## The covered surface

The binder covers a face of the target where a helix rich in lysine and aromatic residues runs beside exposed strand edges and several loops. The surface is mixed: greasy patches lie close to positive charges, and the loops add small and polar residues. The target is DNA-deoxyinosine glycosylase from Helicobacter, and the sequence shown may be one domain of it. The binder is a helical miniprotein of 75 residues.

Every structure and every outcome below is computed by a structure prediction model; none has been measured in an assay.

Target sequence: MLKRGFEPIFNNESEVLILGSFPSKMSFEIGFYYGNPRNRFWKMLQDFFKVELVSVEAKKDFLLHYRIALWDIVCLGSNMQGDKESSMDKTLLATEISDLEALLAKTQIKTILCNGKKAYFLLNKYYPHLKDMAKSLPSTSPANVRFDSKQWEVELVSKSNF

Starting binder sequence: MTKEEQKQLNLLVEERVEFAVIVQRLENEKLTEEYMNAFFEYFFEEMKYELGNKFSEEEIFKTFKKSFEEYKKEQ

The two are predicted to dock like this:
Amino acid sequence: MLKRGFEPIFNNESEVLILGSFPSKMSFEIGFYYGNPRNRFWKMLQDFFKVELVSVEAKKDFLLHYRIALWDIVCLGSNMQGDKESSMDKTLLATEISDLEALLAKTQIKTILCNGKKAYFLLNKYYPHLKDMAKSLPSTSPANVRFDSKQWEVELVSKSNF
Amino acid sequence: MTKEEQKQLNLLVEERVEFAVIVQRLENEKLTEEYMNAFFEYFFEEMKYELGNKFSEEEIFKTFKKSFEEYKKEQ
């Protein structure tokens, strides 16, 4: 299977969705959201909430404890490599938009924090009716040399008091 | 520009071009120069800021176009 995408992390008490665009190749190869050691996402949360976030299990437990859901708006790739029909066009057409409406229906999400402008672009394009609950925050990607966690911290401060 | 600066420019630009190609596939659009220019315009201020304001528009665009043309060859 050649899909570059992760299952959403949530439970029925999730209140905030953190939404990326799609996993980087390195994060996908490592096997979890924002897995590139140079990505600032987990370190930012670890430092702000004063917890250790080393294992996948610790990261999932953290997210669920603080009622934070995590997903990406795009799943890249396809199942076309060993499928009955494999072509460049079919591979490209297998790219999917995540069903945010289904996620919202199962949760208490009232705020969507987009990790970077790419996720925010797609949200506004495919889910324009959700724009009022969405905010674009600085990308945690190592490519963002101007990353400053302040804007993230402002949005998450109520969670740090939970 | 230093080798590290060039690497940072390439990485950030390649992320945006890959995104533009993904959107093109979702929308079944053609990878035209007009398509490229629309995405460059949309992301330029963000890219400039995220790169520390160290690169001119011309430097960013040249890198963006080069990366875009590489994807176009794969069509």

In the starting design, helix 1 of the binder does much of the covering. Its Leu12 rests on the target's Ala143 and its Gln8 on Val145, while Glu15 hydrogen-bonds to Ser141. Further along, binder Glu18 forms a salt bridge with Arg4, Phe19 lies against Lys118, Phe121 and Leu122, and Ile22 meets Phe22 and Leu76. Glu27 pairs with Lys125. Helix 2 of the binder adds Phe39, Tyr42, Phe43 and Glu46 around the target's Lys117 to Phe121 stretch, and Glu50 beside Asn144 and Val145.

Each design below changes the working design, meaning the best one so far, and is compared with it.

## Design 1: L26F

Assuming the binder acquires L26F, the complex with the target is predicted to be less stable. Leu26, on helix 1, sits against the target's Thr95 and Ile97, on a strand. The model cannot settle where Phe26 goes, so those contacts are no longer dependable. The larger, rigid aromatic ring may simply fit this spot less well than leucine. The starting design remains the working design.

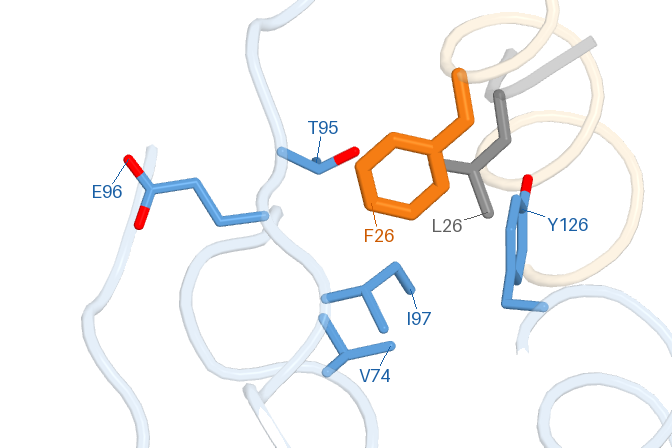
Close-up of L26F, with the old side chain in gray, the new one in orange and the target's residues, including Thr95, Ile97 and Tyr126, in blue. In every panel, a dashed line is a polar contact in that particular model; the text goes by what most predictions agree on, which may be fewer bonds.

## Design 2: E46D

Entry for E46D; relative to the working design, predicted binding improves by a large margin. Glu46, on helix 2, lies against the target's Lys117, and its side chain hydrogen-bonds to that residue's backbone. Asp46 keeps the contact with Lys117 but not the hydrogen bond. Elsewhere, binder Arg16 no longer sits close to the like-charged Lys118, and Phe43 now touches Phe121 rather than Lys118. The swap preserves the negative charge beside a lysine, but the contacts do not explain so large a gain. E46D is carried forward.

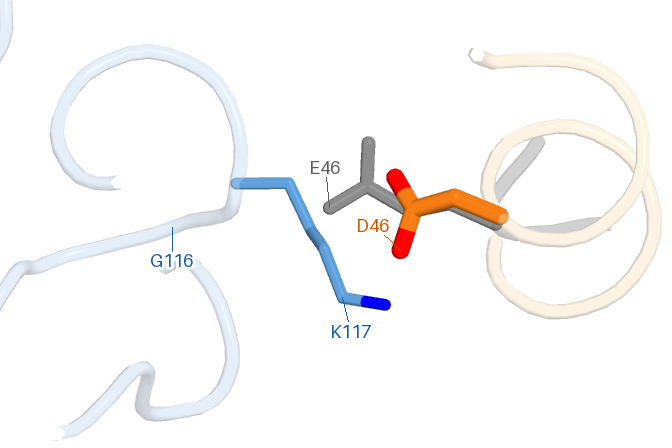
Close-up of E46D beside the target's Gly116 and Lys117.

## Design 3: N53L

When N53L is introduced into the working design, predicted binding to the target declines sharply. Asn53 lies in a binder loop and only grazes the target's Arg146. Leu53 makes no lasting contact at all. In the same model, binder Arg16 returns to the neighborhood of Lys118, where two positive charges face each other, and Leu26 trades Tyr126 for Glu96. Leucine offers a positively charged arginine nothing polar, which may count against it, but the lost contact is too slight to account for the size of the drop. The working design keeps Asn53.

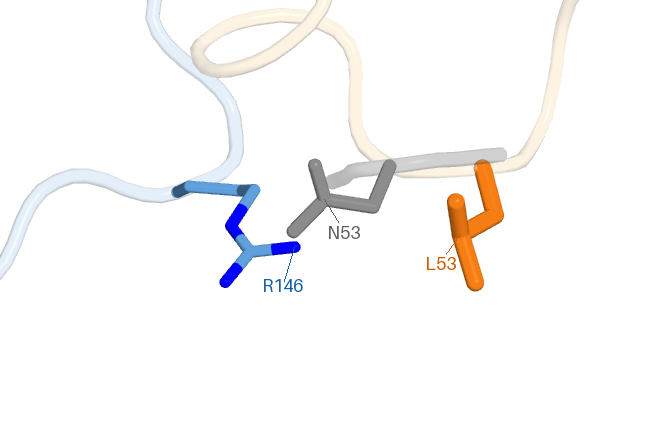
Close-up of N53L near the target's Arg146.

## Design 4: E18Y

Once E18Y is made, the interaction with the target is, by prediction, severely undermined. Glu18, on helix 1, does two jobs in the working design: it forms a salt bridge with the target's Arg4 and lies against Phe22. Tyr18 keeps the contact with Phe22 but has no charge to offer Arg4. Binder Leu11 also loses Ala143, and Glu15 loses its hydrogen bond to Ser141. The missing salt bridge is the likeliest reason for the decline, since the aromatic contact survives. Glu18 stays in the working design.

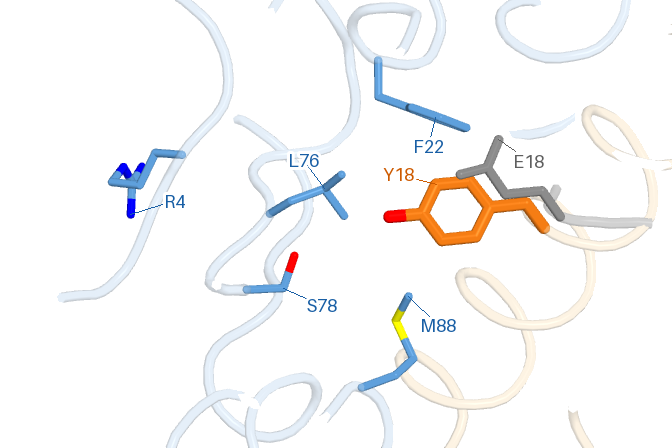
Close-up of E18Y, with the target's Arg4 and Phe22 among the residues drawn.

## Design 5: L11T

The L11T variant, modelled in complex with the target, is seemingly a much weaker binder. Leu11, on helix 1, rests on the target's Ala143, in a loop. Thr11 is shorter and more polar, and it makes only marginal contact there. Binder Phe39 gains a contact with Phe121, which evidently does not compensate in the prediction. The probable cause is the loss of greasy surface against a small, apolar alanine. The working design keeps Leu11.

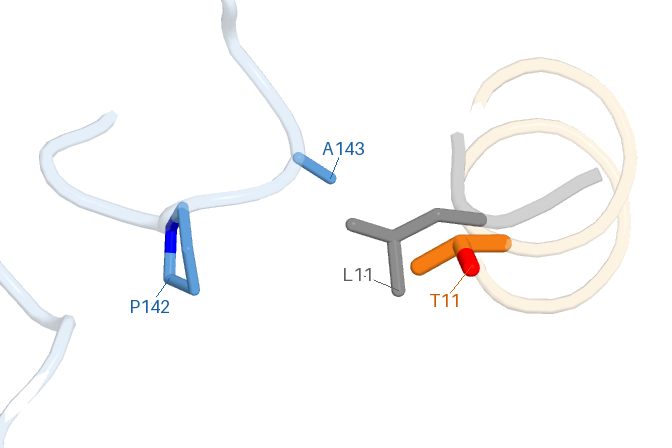
Close-up of L11T at the target's Pro142 and Ala143.

## Design 6: D46V

If the binder is given D46V, it will likely bind the target much worse. This swap returns to the helix 2 position changed by E46D. Asp46 lies against the target's Lys117; Val46 has no placement the model is sure of. Valine is uncharged and cannot complement a lysine as aspartate can, which plausibly explains the loss. Glutamate and aspartate, the two residues modelled with steady contact here, are both acidic. Asp46 remains in the working design.

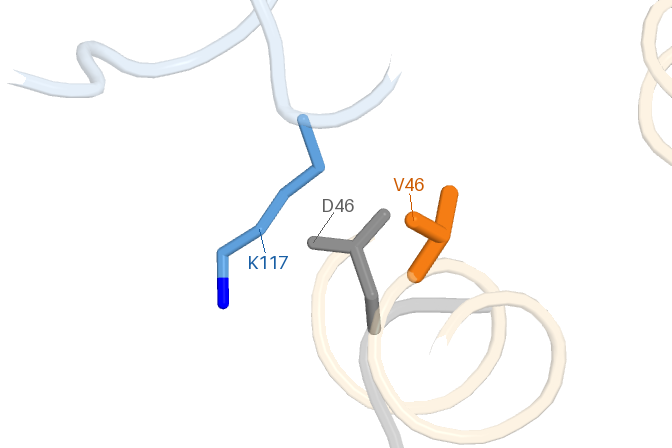
Close-up of D46V at the target's Lys117, with the variant laid onto the earlier design's pose.

## Design 7: L26F, E27D and E74R

Assuming the binder acquires L26F, E27D and E74R together, the complex with the target is predicted to be far less stable. In the working design, Leu26 touches the target's Thr95, Ile97 and Tyr126. Its neighbor Glu27 forms a salt bridge with Lys125 and a hydrogen bond with Tyr126. Glu74, on helix 3, has only passing contact with Lys90 and Thr91. None of the three new side chains is placed with confidence. L26F was also unfavorable alone, in the starting design, but how much each swap contributes here cannot be separated. Losing the pairing with Lys125 may add to the damage. None of the three is carried forward.

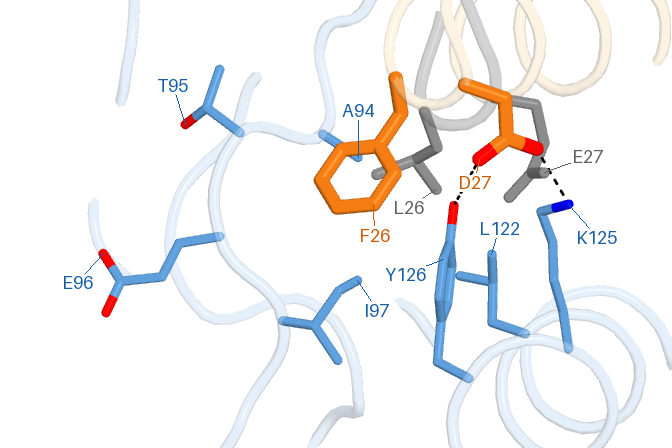
Close-up of L26F and E27D, with the target's Thr95, Ile97, Lys125 and Tyr126 among the residues drawn.

## Design 8: Y71Q

Entry for Y71Q; relative to the working design, predicted binding persists essentially unchanged. Tyr71, on helix 3, has no lasting contact with the target, and neither does Gln71. Exchanging an aromatic side chain for a polar one therefore costs little, presumably because the interface does not lean on this position. The working design retains Tyr71.

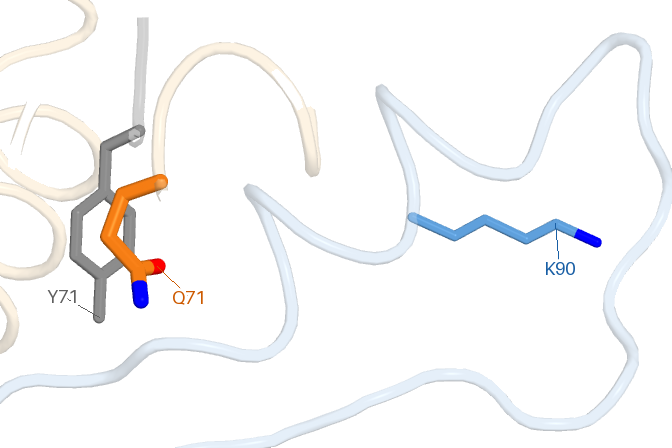
Close-up of Y71Q near the target's Lys90.

## Design 9: L11W

When L11W is introduced into the working design, predicted binding to the target declines steeply. Leu11 again starts in contact with the target's Ala143. Trp11 is greasy too, but much larger, and the model finds no reliable position for it. With L11T, the replacement was too small and polar to hold the contact; here, excess bulk is the more likely problem. Leu11 stays.

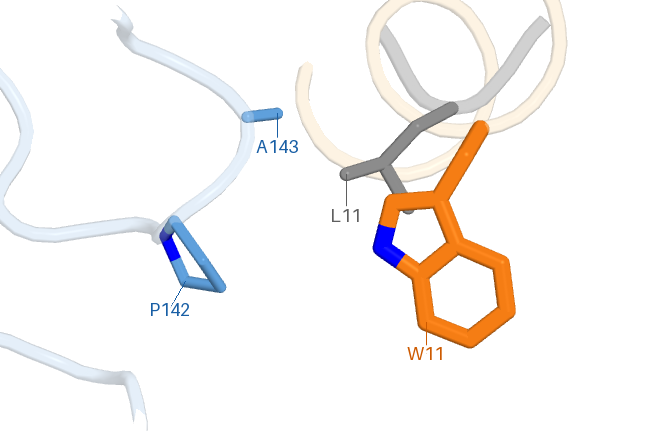
Close-up of L11W at the target's Pro142 and Ala143, with the variant laid onto the earlier design's pose.

## Design 10: Y42Q

Once Y42Q is made, the interaction with the target is, by prediction, badly undermined. Tyr42, on helix 2, lies against the target's Phe121. Gln42 has no dependable placement, so the contact between two aromatic residues is gone. Glutamine is polar and lacks a ring, which probably makes it a poorer partner for phenylalanine in this design. Tyr42 remains in the working design.

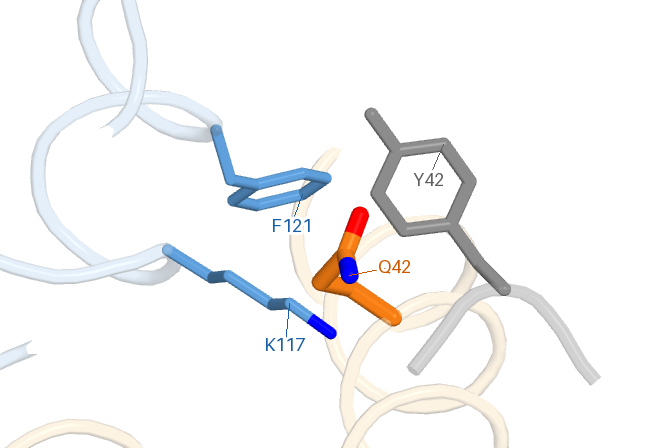
Close-up of Y42Q near the target's Lys117 and Phe121.

## Design 11: F43H

The F43H variant, modelled in complex with the target, is seemingly a stronger binder. Phe43, on helix 2, rests on the target's Phe121, and His43 does the same. Histidine is more polar than phenylalanine but still aromatic, which may be why the contact survives. Around it, binder Glu15 gains Ala143, Val23 loses Phe121, and Arg16 moves back near the like-charged Lys118. These mixed changes do not show why the prediction improves. F43H joins E46D in the working design.

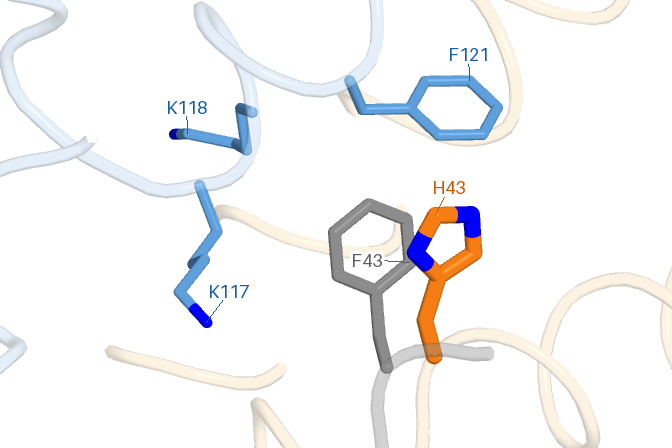
Close-up of F43H beside the target's Lys117, Lys118 and Phe121.

## Design 12: R16W, F19L and Y49N

If the binder is given R16W, F19L and Y49N together, it will likely bind the target better. Arg16, on helix 1, lies against the target's Lys118 despite their matching charges. Trp16 removes that clash of charge and covers both Lys117 and Lys118. One turn on, Phe19 touches Lys118, Phe121 and Leu122; the smaller Leu19 keeps all but Phe121. On helix 2, Tyr49 contacts Arg146 and makes a hydrogen bond to it through its own backbone, whereas Asn49 has only a faint contact.

Other contacts shift as well: binder Glu27 gains Tyr126, while Arg25 loses a hydrogen bond to the backbone of Thr91. Relief of the repulsion at Lys118 is a reasonable explanation for the gain, but the swaps were made together, so none can be credited alone. All three are carried forward.

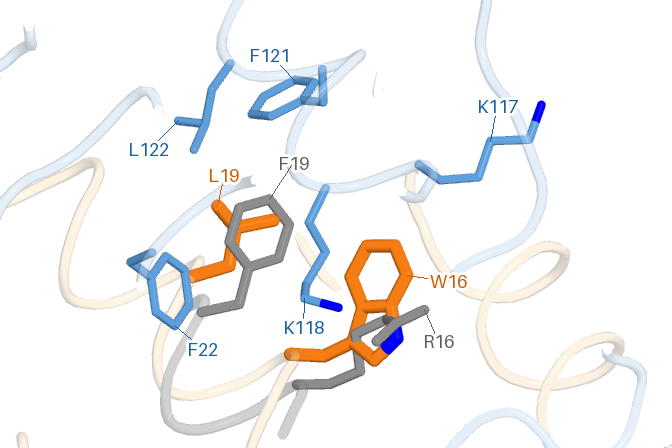
Close-up of F19L and R16W, with the target's Lys117, Lys118, Phe121 and Leu122 among the residues drawn.

## Design 13: E15A

Assuming the binder acquires E15A, the complex with the target is predicted to be far less stable. Glu15, on helix 1, now forms a salt bridge with the target's Lys118 and a hydrogen bond with Ser141. Ala15 can do neither and has no steady contact. The binder also shifts on the target: Gln8 leaves Val145, and both Leu11 and Leu12 leave Ala143. Glu18 picks up a salt bridge with Lys118, yet the prediction still falls heavily. Loss of the charged, hydrogen-bonding side chain is the simplest explanation. Glu15 stays.

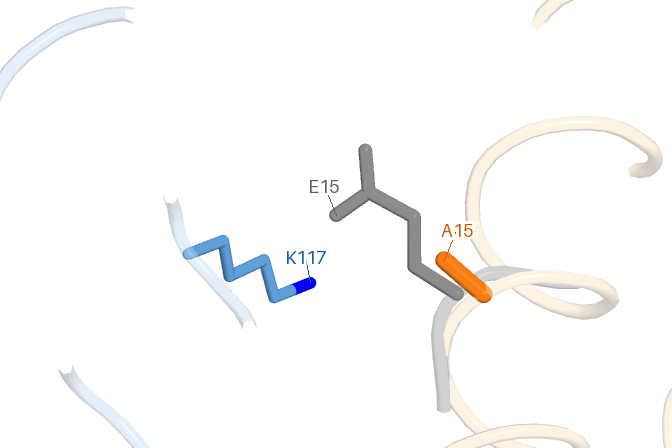
Close-up of E15A near the target's Lys117, with the old binder laid onto the new pose.

## Design 14: V21I, Y42Q and K48A

Entry for V21I, Y42Q and K48A; relative to the working design, predicted binding is about the same. Val21 on helix 1 and Lys48 on helix 2 have no lasting contact with the target, and their replacements have none either. Tyr42 lies against the target's Phe121, while Gln42 makes only light contact with it.

Y42Q alone was very unfavorable in an earlier working design. Here, either the changed background or the companion swaps may offset its cost; the contacts do not say which. The working design is left as it was.

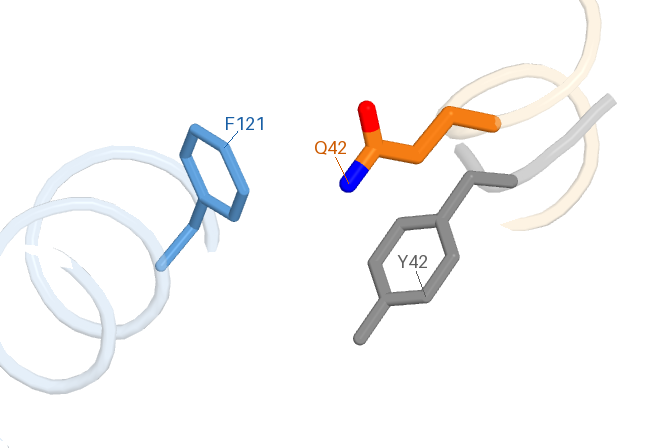
Close-up of Y42Q at the target's Phe121.

## Design 15: L12D

When L12D is introduced into the working design, predicted binding to the target declines drastically. Leu12, on helix 1, rests on the target's Ala143. Asp12 instead forms a salt bridge with Arg146, and the whole binder shifts. Gln8 loses Val145, Leu11 loses Ala143, and Glu15 exchanges its salt bridge with Lys118 for one with Lys117. The new charge pairing seems not to repay the loss of greasy contact around Ala143. Leu12 remains.

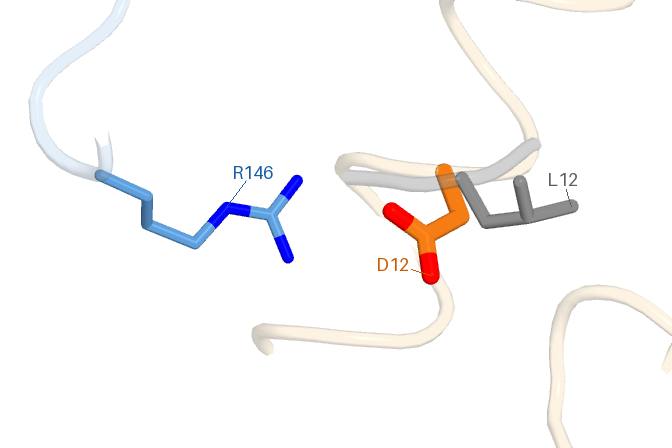
Close-up of L12D at the target's Arg146, with the old binder laid onto the new pose.

## Design 16: E50R

Once E50R is made, the interaction with the target is, by prediction, gravely undermined. Glu50, on helix 2, touches the target's Asn144, and its backbone hydrogen-bonds to the backbone of Val145. Arg50 has no trustworthy placement, so neither contact can be relied on. The swap also reverses the charge near a target surface containing Lys117, Lys118 and Arg146, and repulsion there is a plausible cause. Glu50 is kept.

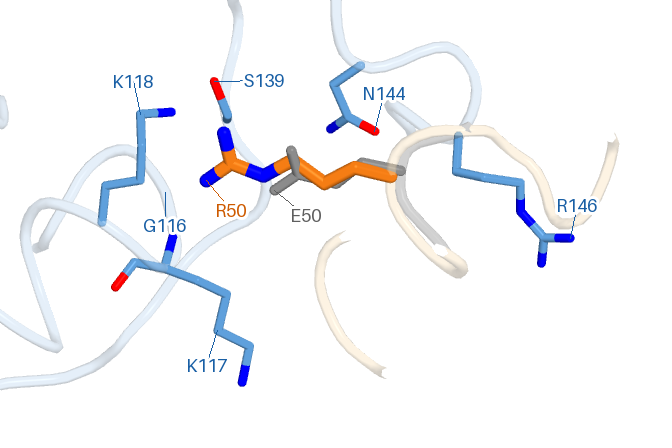
Close-up of E50R, with the target's Lys117, Asn144 and Arg146 among the residues drawn and the variant laid onto the earlier design's pose.

## Design 17: Y71Q

The Y71Q variant, modelled in complex with the target, is seemingly no different as a binder. The swap is the same as in design 8, but the surroundings have changed: Tyr71, on helix 3, now lies against the target's Lys90. Gln71 loses that contact, with little predicted effect. The contact appears to be peripheral, as the earlier result also suggests. Tyr71 stays in the working design.

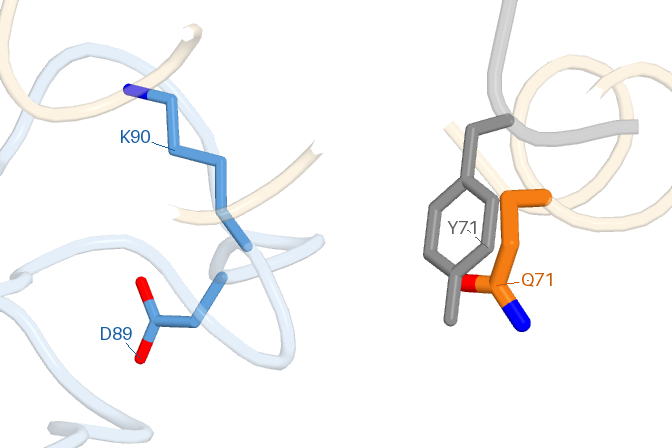
Close-up of Y71Q near the target's Asp89 and Lys90.

## Design 18: L11Q

If the binder is given L11Q, it will likely bind the target worse. Leu11 rests on the target's Ala143, and Gln11 still reaches it. What changes is the character of the contact: a polar side chain replaces a greasy one against an apolar residue, which may explain the loss. The predicted drop is plain, though smaller than those for L11T and L11W. The working design keeps Leu11.

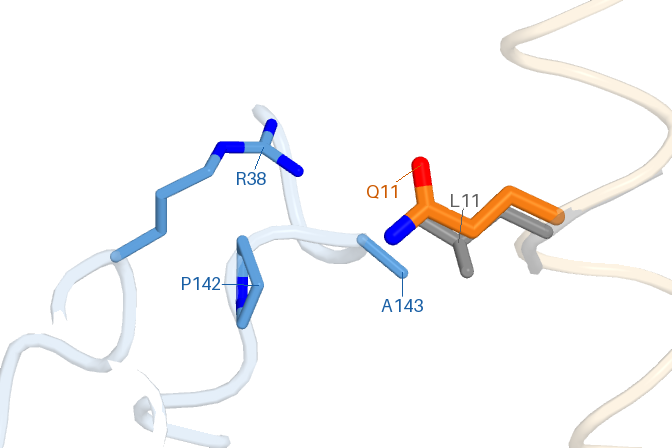
Close-up of L11Q, with the target's Arg38, Pro142 and Ala143 drawn.

## The best design

The best design overall is design 12. It differs from the start by E46D, F43H, R16W, F19L and Y49N, and is predicted to bind far better than the starting design. The model is confident in its interface.

Final binder sequence: MTKEEQKQLNLLVEEWVELAVIVQRLENEKLTEEYMNAFFEYHFEDMKNELGNKFSEEEIFKTFKKSFEEYKKEQ

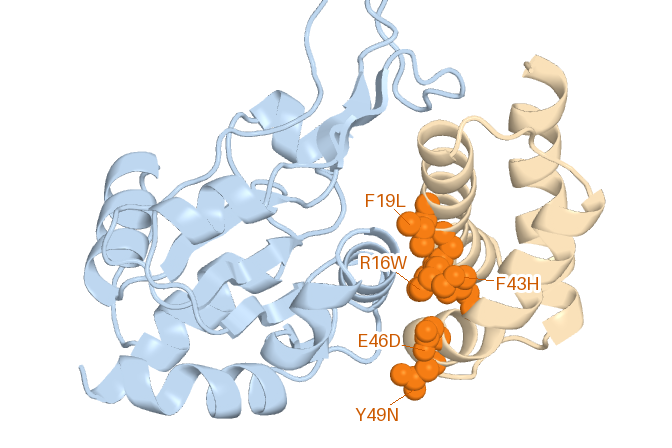
The whole final complex, with the target in pale blue, the binder in pale orange and the side chains that differ from the start as orange spheres.

## What this target wants from a binder

The predictions favor a helix 1 that alternates greasy and acidic contacts. Leucine at positions 11 and 12 suits the small, apolar Ala143 of the target. At position 11, threonine, tryptophan and glutamine all fare worse; at position 12, aspartate does too, even with a new salt bridge. Leucine is also favored at position 26, against the strand residues Thr95 and Ile97, where phenylalanine loses out alone and in combination.

Acidic side chains matter where the target is basic or polar. Glu15 serves Lys118 and Ser141, and Glu18 serves Arg4; losing either is costly in the model. Position 46, beside Lys117, favors aspartate over glutamate, and valine does poorly. Glu50 is best left alone, since arginine there is strongly unfavorable. Glu27 pairs with Lys125 or Tyr126 in the models, but it was changed only alongside other residues, so its own weight is uncertain.

Around Phe121, histidine is favored over phenylalanine at position 43. Tyr42 matters in one background, yet its replacement by glutamine is tolerated in a later one alongside other swaps. Tryptophan at 16, leucine at 19 and asparagine at 49 are favored as a set, not individually proven.

Some positions near the edge are not equally forgiving. Tyr71 can become glutamine at little predicted cost, but leucine at loop position 53 is strongly disfavored for reasons the contacts leave unclear. The main things to avoid are positive charge facing the target's lysines and arginines, polar or oversized side chains at Ala143, and the removal of acidic residues that already have a basic partner.